User: The target is an imm11 family protein from Massilia: MNSTGIFKLLGDSDKYPGFLQTYLTSTEQWKEDIASRCAELGAKPFGPDYTQIPLEFANRRKKKKAVGDFSFRLAPFLVLSETARNALNEFLFPVGEFLEVDAPVEGFIGYRVLLHIYDCVNLEKSDYSRYDNGNILVRKPVLYEEKVANTHIFSIPESPTSVFVSQKFKDAVESAKLTGFDFTTEVPLTGIVNSP
The starting binder is a nanobody: EVQLAESGGGLVEPGGSLRLSCAASGRIREIIAMGWGRQAPGKQRELVATIFSSGVINYVDSVKGRFTISRDNAKNTVYLQMNSLKPEDTAVYYCNAFTLNEGGIFEFSWGQGTQVTVSS

This is the structural model for those sequences.
Amino acid sequence: MNSTGIFKLLGDSDKYPGFLQTYLTSTEQWKEDIASRCAELGAKPFGPDYTQIPLEFANRRKKKKAVGDFSFRLAPFLVLSETARNALNEFLFPVGEFLEVDAPVEGFIGYRVLLHIYDCVNLEKSDYSRYDNGNILVRKPVLYEEKVANTHIFSIPESPTSVFVSQKFKDAVESAKLTGFDFTTEVPLTGIVNSP
Amino acid sequence: EVQLAESGGGLVEPGGSLRLSCAASGRIREIIAMGWGRQAPGKQRELVATIFSSGVINYVDSVKGRFTISRDNAKNTVYLQMNSLKPEDTAVYYCNAFTLNEGGIFEFSWGQGTQVTVSS
């Protein structure tokens, strides 16, 4: 295959609602919230203090829907079936950490990518906000193709809840007929601006 | 380019132990992770263990509790201590590394492999 496409990793929550985190407290949920904790850590692993997080089905108000292979609701903390883990392992195993979850059904595991790629955003062509402290939040990235070459799953610091995947990752999901993934958002790629 | 030199393979009886070594060299800006994969006859290569520069370790389920990966950062060397070996562990074991080279390009590299045979 000759594609070099990069996709924003999303979930098909309409068909496969996935999982939500349950919280031990009502007043300090921001301290327990796994997505917030992942964003704070960035490329740093959780370490030995991590304990499994409790999950519940996200479809409490509707007729029971299929349990898919993937839930994006807690991004950048990803929840994968063991089927998805096995099919995607060549992409996941070398660049991230697997994290136990207490799900309402067996056969699921958490995952977060530890590969964070700096300086890969073409800001001139991206949709972003710059804050007073100098921090940048990119909403619709355009990436330099060369900076993300030979990667298959990664995050960028300018969009801390986003996860990006390669065409090969997408092809593996489709070949294994995994459910719950959404690849409709392709990320535009450009070359690096010429330098001396 | 990254050069990966494996050693330590051999023939061992079931229940025995072996220790594999792999040294990385070349013009490397950063080693992000080093690890091991294996390929048994007639099967696809599978990843066995990975250790990140941060110290995070992944194992494939079939070796948890029996294999231990470790790293000597001063020597850019990774080790795989394989205990309680079983015939299904028979394979060519390949070192791997995920690196950022001096040109700022990511590279996932494999060594030439070392044979491990577990048989009575």
Where do they meet?

Expert: The site centers on a largely nonpolar stretch of the target, F93, P94, V95 and G96, running from a helix into a strand. Around it lie the target's loop residues P45, L114, L115, I117, N150 and T151, and the charged helix residues E82, R85, E90 and E146. The nanobody covers it with CDR2, CDR3 and part of its framework. Numbering is sequential along each chain, with no antibody scheme. All structures and binding effects here are predictions and may be mistaken.

User: Taking the starting nanobody as the baseline, what does F106P in CDR3 do?

Expert: It is predicted to impair binding severely. The phenylalanine rests against the target's L115, I117 and T151, while its backbone hydrogen-bonds to N150. Proline keeps that bond and the T151 contact but loses both aliphatic partners, which suggests this patch needs a large nonpolar side chain.

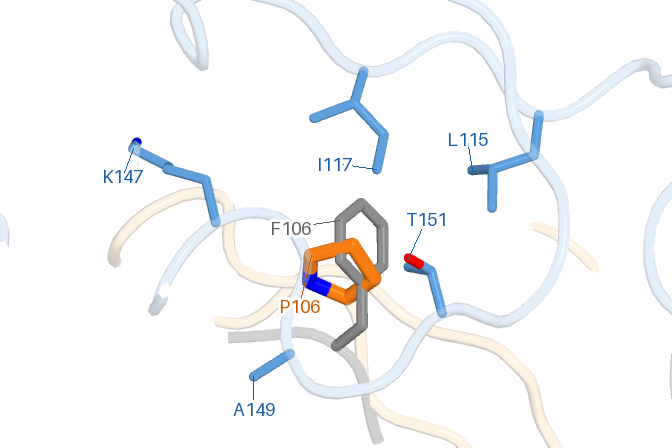
F106P beside target L115, I117 and T151, with the old side chain gray, the new one orange and target residues blue. Throughout, dashed lines are the polar contacts of just the one model drawn; a bond that most other predictions lack is treated as absent in the text.

User: What about S54V in CDR2?

Expert: This variant scores level with the baseline, which stays. Valine touches the target's P45 just as serine does, and nearby contacts rearrange with no net benefit.

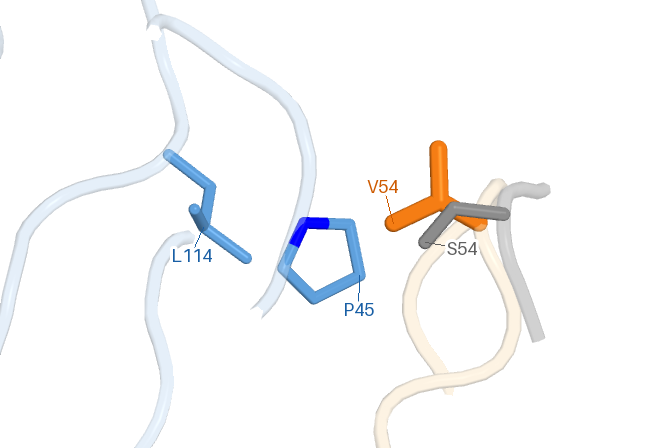
S54V near target P45 and L114.

User: And F52W in CDR2 together with F106N?

Expert: The pair is predicted to bind far worse, and the model cannot place the nanobody reliably. In the baseline, F52 covers the target's P94, V95 and G96. Tryptophan may crowd that stretch, and polar asparagine seems a poor partner for the target's L115 and I117, but the two effects cannot be separated.

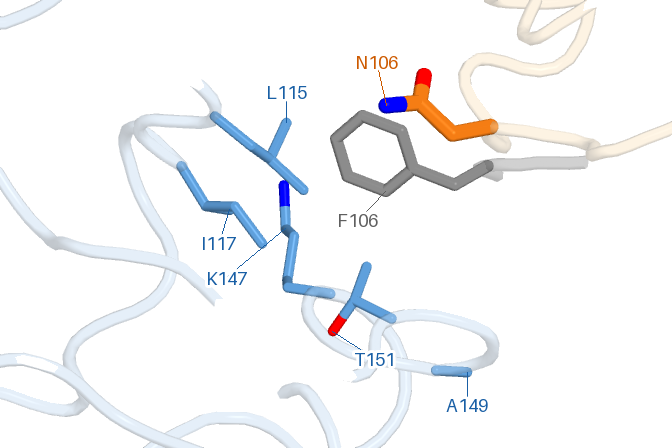
F106N laid onto the baseline pose, near target L115, I117 and T151.

User: How do T50K and V56A, both in CDR2, fare?

Expert: They score far below the baseline, leaving the binding mode uncertain. T50 normally sits against the target's F93, and V56 against its P45 and L114. Lysine brings a long, charged chain to a nonpolar spot, while alanine has less reach than valine. Either could be responsible.

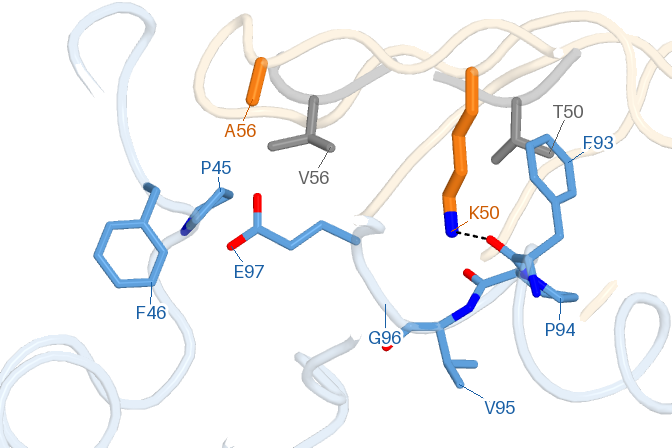
T50K and V56A near target P45, F93 and P94.

User: What happens with T50W and F106L?

Expert: The combination is predicted to be very damaging, with no dependable complex to inspect. Tryptophan may be too large for threonine's place beside the target's F93. Leucine keeps position 106 nonpolar, but this variant cannot show whether it would serve alone.

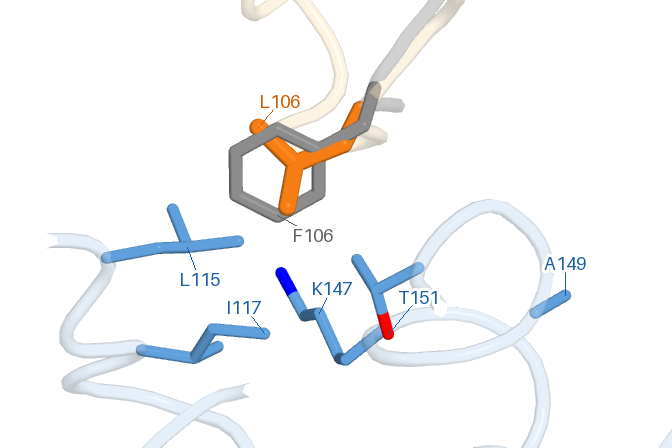
F106L near target L115, I117 and T151.

User: What about I105R and F108H in CDR3?

Expert: The modelled interface improves greatly, and this variant becomes the baseline. I105 only grazes the target's E146 and N150, whereas arginine lies against E146, plausibly helped by their opposite charges. At 108, phenylalanine's contact with the target's P94 gives way to a histidine that touches N150 and hydrogen-bonds to its backbone. The binder's T50 also gains a hydrogen bond to the target's F93 backbone. This edge of the site seems to suit polar side chains, though neither swap can take the credit alone.

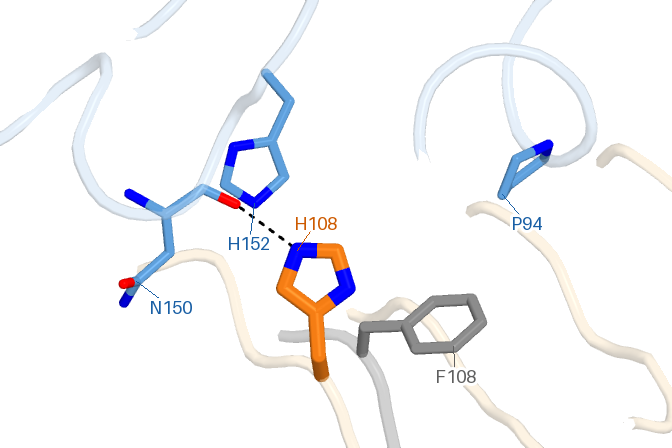
F108H near target P94, N150 and H152.

User: From there, what do F98Y and R105L in CDR3 do?

Expert: This variant is predicted to bind much worse, and its placement is unreliable. The binder's F98 lies against the target's V95 and L115, where tyrosine's hydroxyl might lack a partner. Leucine at 105 also removes the positive charge near the target's E146. Either change may matter.

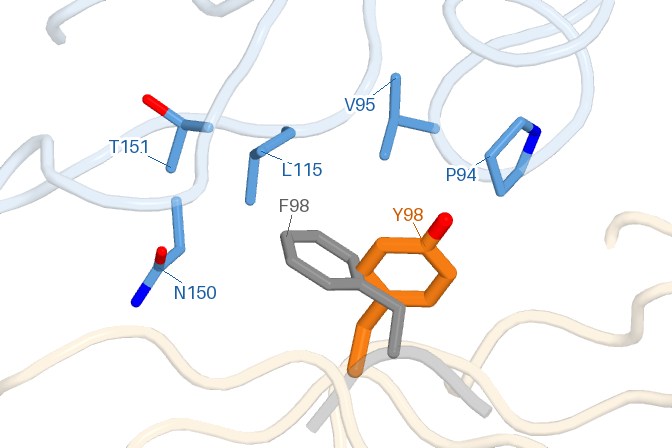
F98Y near target P94, V95 and L115.

User: And F52L?

Expert: It is predicted to improve binding, so it joins R105 and H108 in the baseline. Just before this swap, phenylalanine touches the target's V95 and L114. Leucine instead lies along P94, V95 and G96. A smaller, branched nonpolar chain probably fits this stretch more comfortably, although the starting phenylalanine touches the same residues, so contacts alone do not explain the gain.

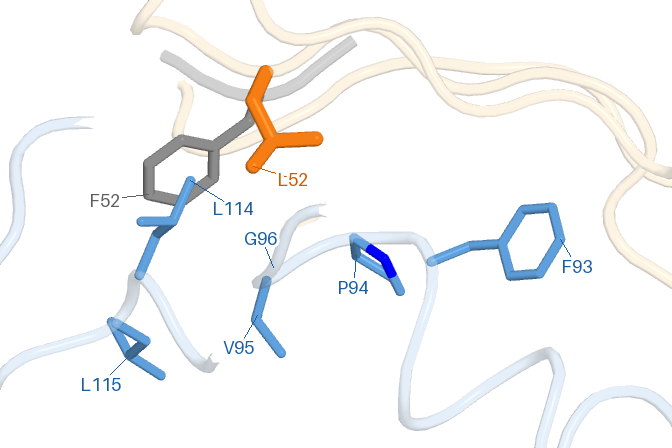
F52L near target P94, V95, G96 and L114.

User: How does N58S in CDR2 compare?

Expert: The modelled interface deteriorates sharply. Asparagine hydrogen-bonds to the backbone of the target's F93 and G96 and touches its F93 and F98. Serine, probably too short, holds no lasting contact. The nanobody shifts, losing the salt bridge from its framework R45 to the target's E90, along with the contacts from its L47 to N89 and E90.

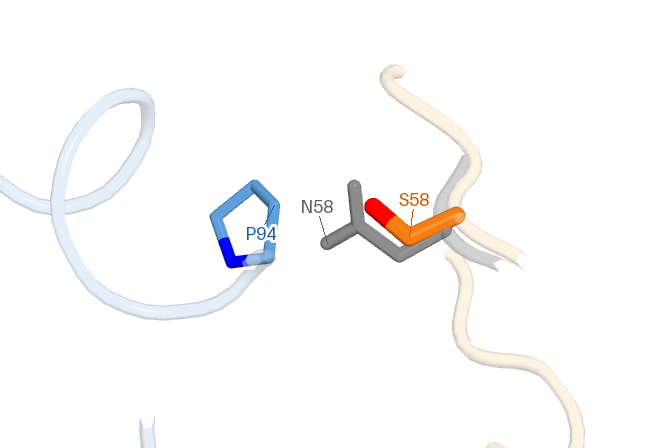
N58S near target P94, with the old binder laid onto the new pose.

User: What about F98D with F106S?

Expert: Together they score well below the baseline and yield no trustworthy docking. The two CDR3 rings normally share the target's L115, with one also reaching V95 and the other I117. Aspartate and serine presumably leave that nonpolar surface poorly covered, though their separate costs are unknown.

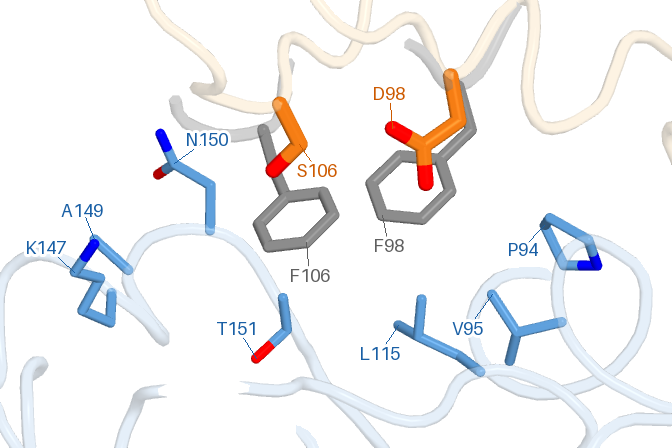
F98D and F106S laid onto the baseline pose, near target V95, L115 and T151.

User: And S54T?

Expert: This swap is predicted to be tolerated, with no real gain, so serine stays. Threonine keeps the contact with the target's P45, and its extra methyl group finds no new partner.

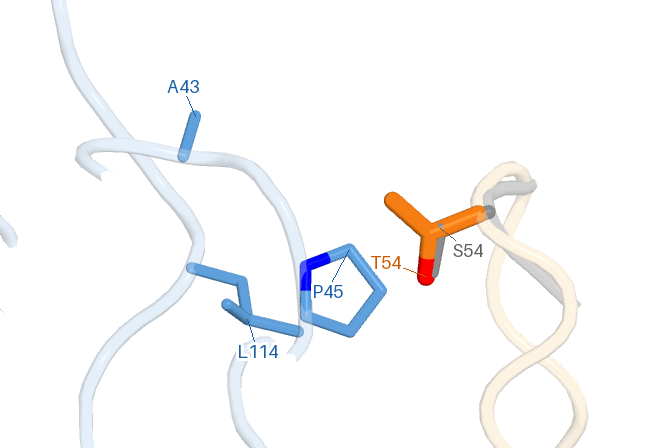
S54T near target A43, P45 and L114.

User: What do I32V in CDR1 and L52Q do?

Expert: They are predicted to impair binding heavily. The nanobody moves, and glutamine leaves leucine's place on the target's P94, V95 and G96 to hydrogen-bond with the target's F98 backbone. Position 32 only brushes the target before and after. The binder's R45 and W110 lose the target's E90, and its V56 loses L114. A polar group at 52 may favor a poorer arrangement, but I32V could contribute.

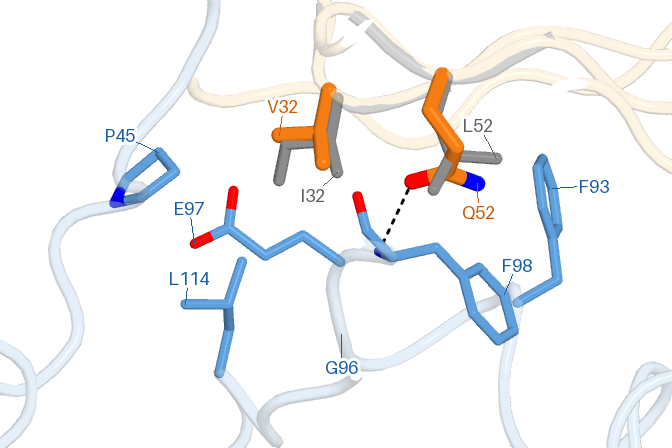
L52Q and I32V near target P45, G96 and F98, with the old binder laid onto the new pose.

User: How about L52K with S54M?

Expert: This variant falls far below the baseline, and the model settles on no clear placement. Lysine would put a charge over the target's P94 and V95, a likely cost. Methionine's extra length beside the target's P45 may also matter.

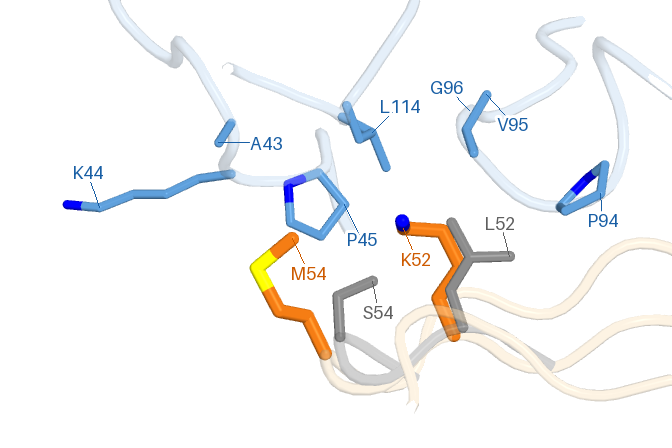
L52K and S54M near target P45, P94 and V95.

User: What does A33Y in CDR1 do?

Expert: It is predicted to be highly damaging. Alanine touches the target's P94, and tyrosine reaches V95 as well. However, the binder's R45 loses its salt bridge to the target's E90, and its L47 loses N89 and E90. The bulky ring may wedge the framework away, so added local contact comes at a cost elsewhere.

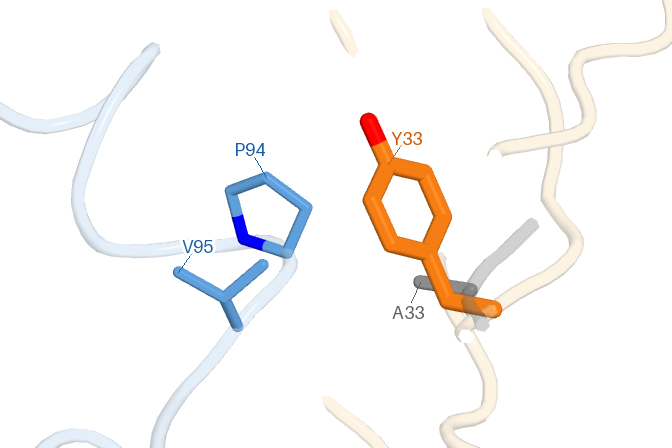
A33Y near target P94 and V95.

User: And S54P?

Expert: Predicted binding is essentially unchanged, and the baseline stands. Proline meets the target's P45 as serine, valine and threonine do, suggesting that this position needs no hydroxyl and accepts various compact residues.

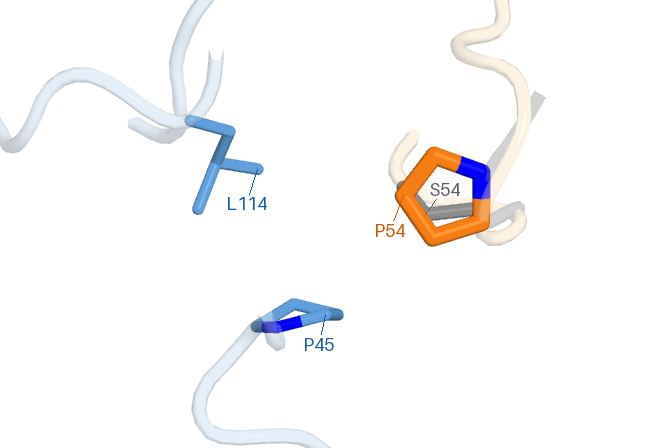
S54P near target P45 and L114.

User: What about N58S with R105D?

Expert: The pair is predicted to bind far worse, with no reliable orientation. Serine in place of the asparagine that bonds to the target's F93 and G96 is already costly alone. Aspartate could be repelled by the target's E146, but arginine only skims that residue in this baseline, and any added penalty is unclear.

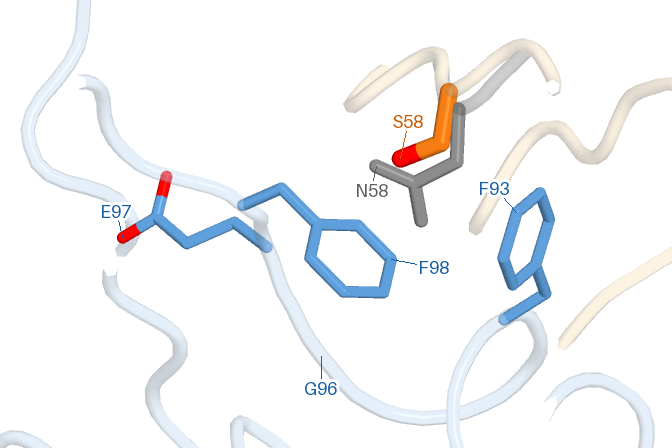
N58S laid onto the baseline pose, near target F93, G96 and F98.

User: How do T50S and L52Y fare?

Expert: They score far below the baseline, and the complex is poorly defined. T50 both touches the target's F93 and hydrogen-bonds to its backbone, and serine keeps the hydroxyl but drops the methyl. Tyrosine puts a larger, polar-tipped ring where leucine covers the target's P94, V95 and G96. Lost packing, crowding or both could explain it.

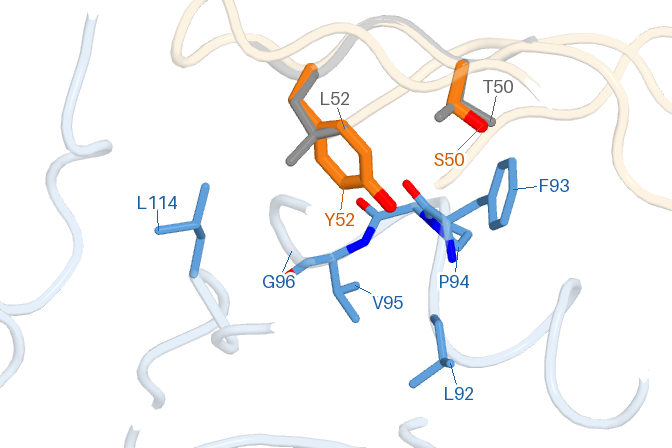
T50S and L52Y laid onto the baseline pose, near target F93, P94 and V95.

User: And N58F?

Expert: The modelled interface deteriorates badly, and no convincing arrangement emerges. Phenylalanine might seem a match for the target's F93 and F98, but its ring cannot make asparagine's hydrogen bonds to the F93 and G96 backbone. Since serine also does poorly here, the position appears to need both polar groups and the right reach.

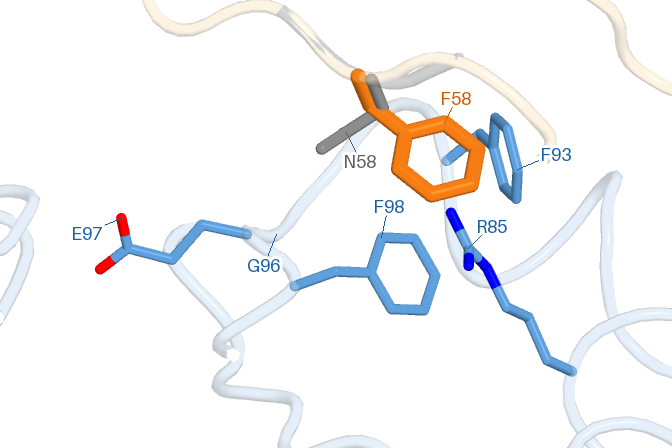
N58F laid onto the baseline pose, near target F93, G96 and F98.

User: Which design comes out best overall?

Expert: The one carrying F52L, I105R and F108H, which scores far above the start and has a confidently predicted interface: EVQLAESGGGLVEPGGSLRLSCAASGRIREIIAMGWGRQAPGKQRELVATILSSGVINYVDSVKGRFTISRDNAKNTVYLQMNSLKPEDTAVYYCNAFTLNEGGRFEHSWGQGTQVTVSS

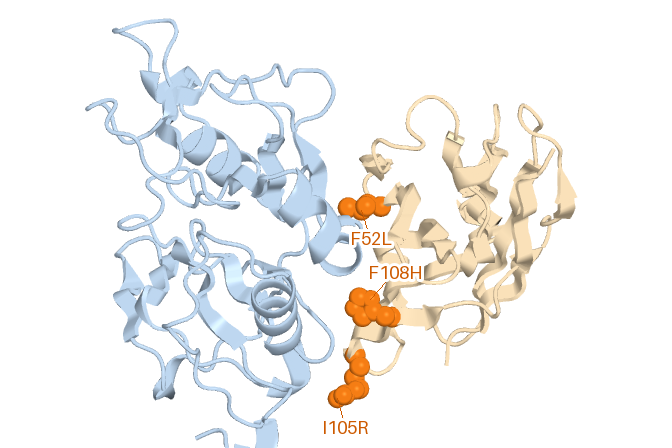
The whole final complex, with the target pale blue, the binder pale orange and side chains that differ from the start as orange spheres.

User: So what does this target want from a binder?

Expert: The predictions favor a close fit along the target's F93 to G96, with nonpolar cover and hydrogen bonds to its exposed backbone. On the binder, that means asparagine at 58, leucine at 52, a small residue at 33 and, on less direct evidence, threonine at 50 and valine at 56. They also favor keeping the binder's F106 and probably its F98 over the target's V95, L115 and I117.

At the edges, the binder's R105 and H108 are favored as a pair near the target's E146 and N150, while its framework R45, L47 and W110 hold the helix around E90. Position 54 accepts several compact side chains without gain.

The predictions argue against bulk at 33, serine or phenylalanine at 58, and proline at 106. Large or charged residues at 50, larger rings or polar residues at 52, and polar replacements at 98 or 106 also look risky, though that evidence comes only from paired swaps.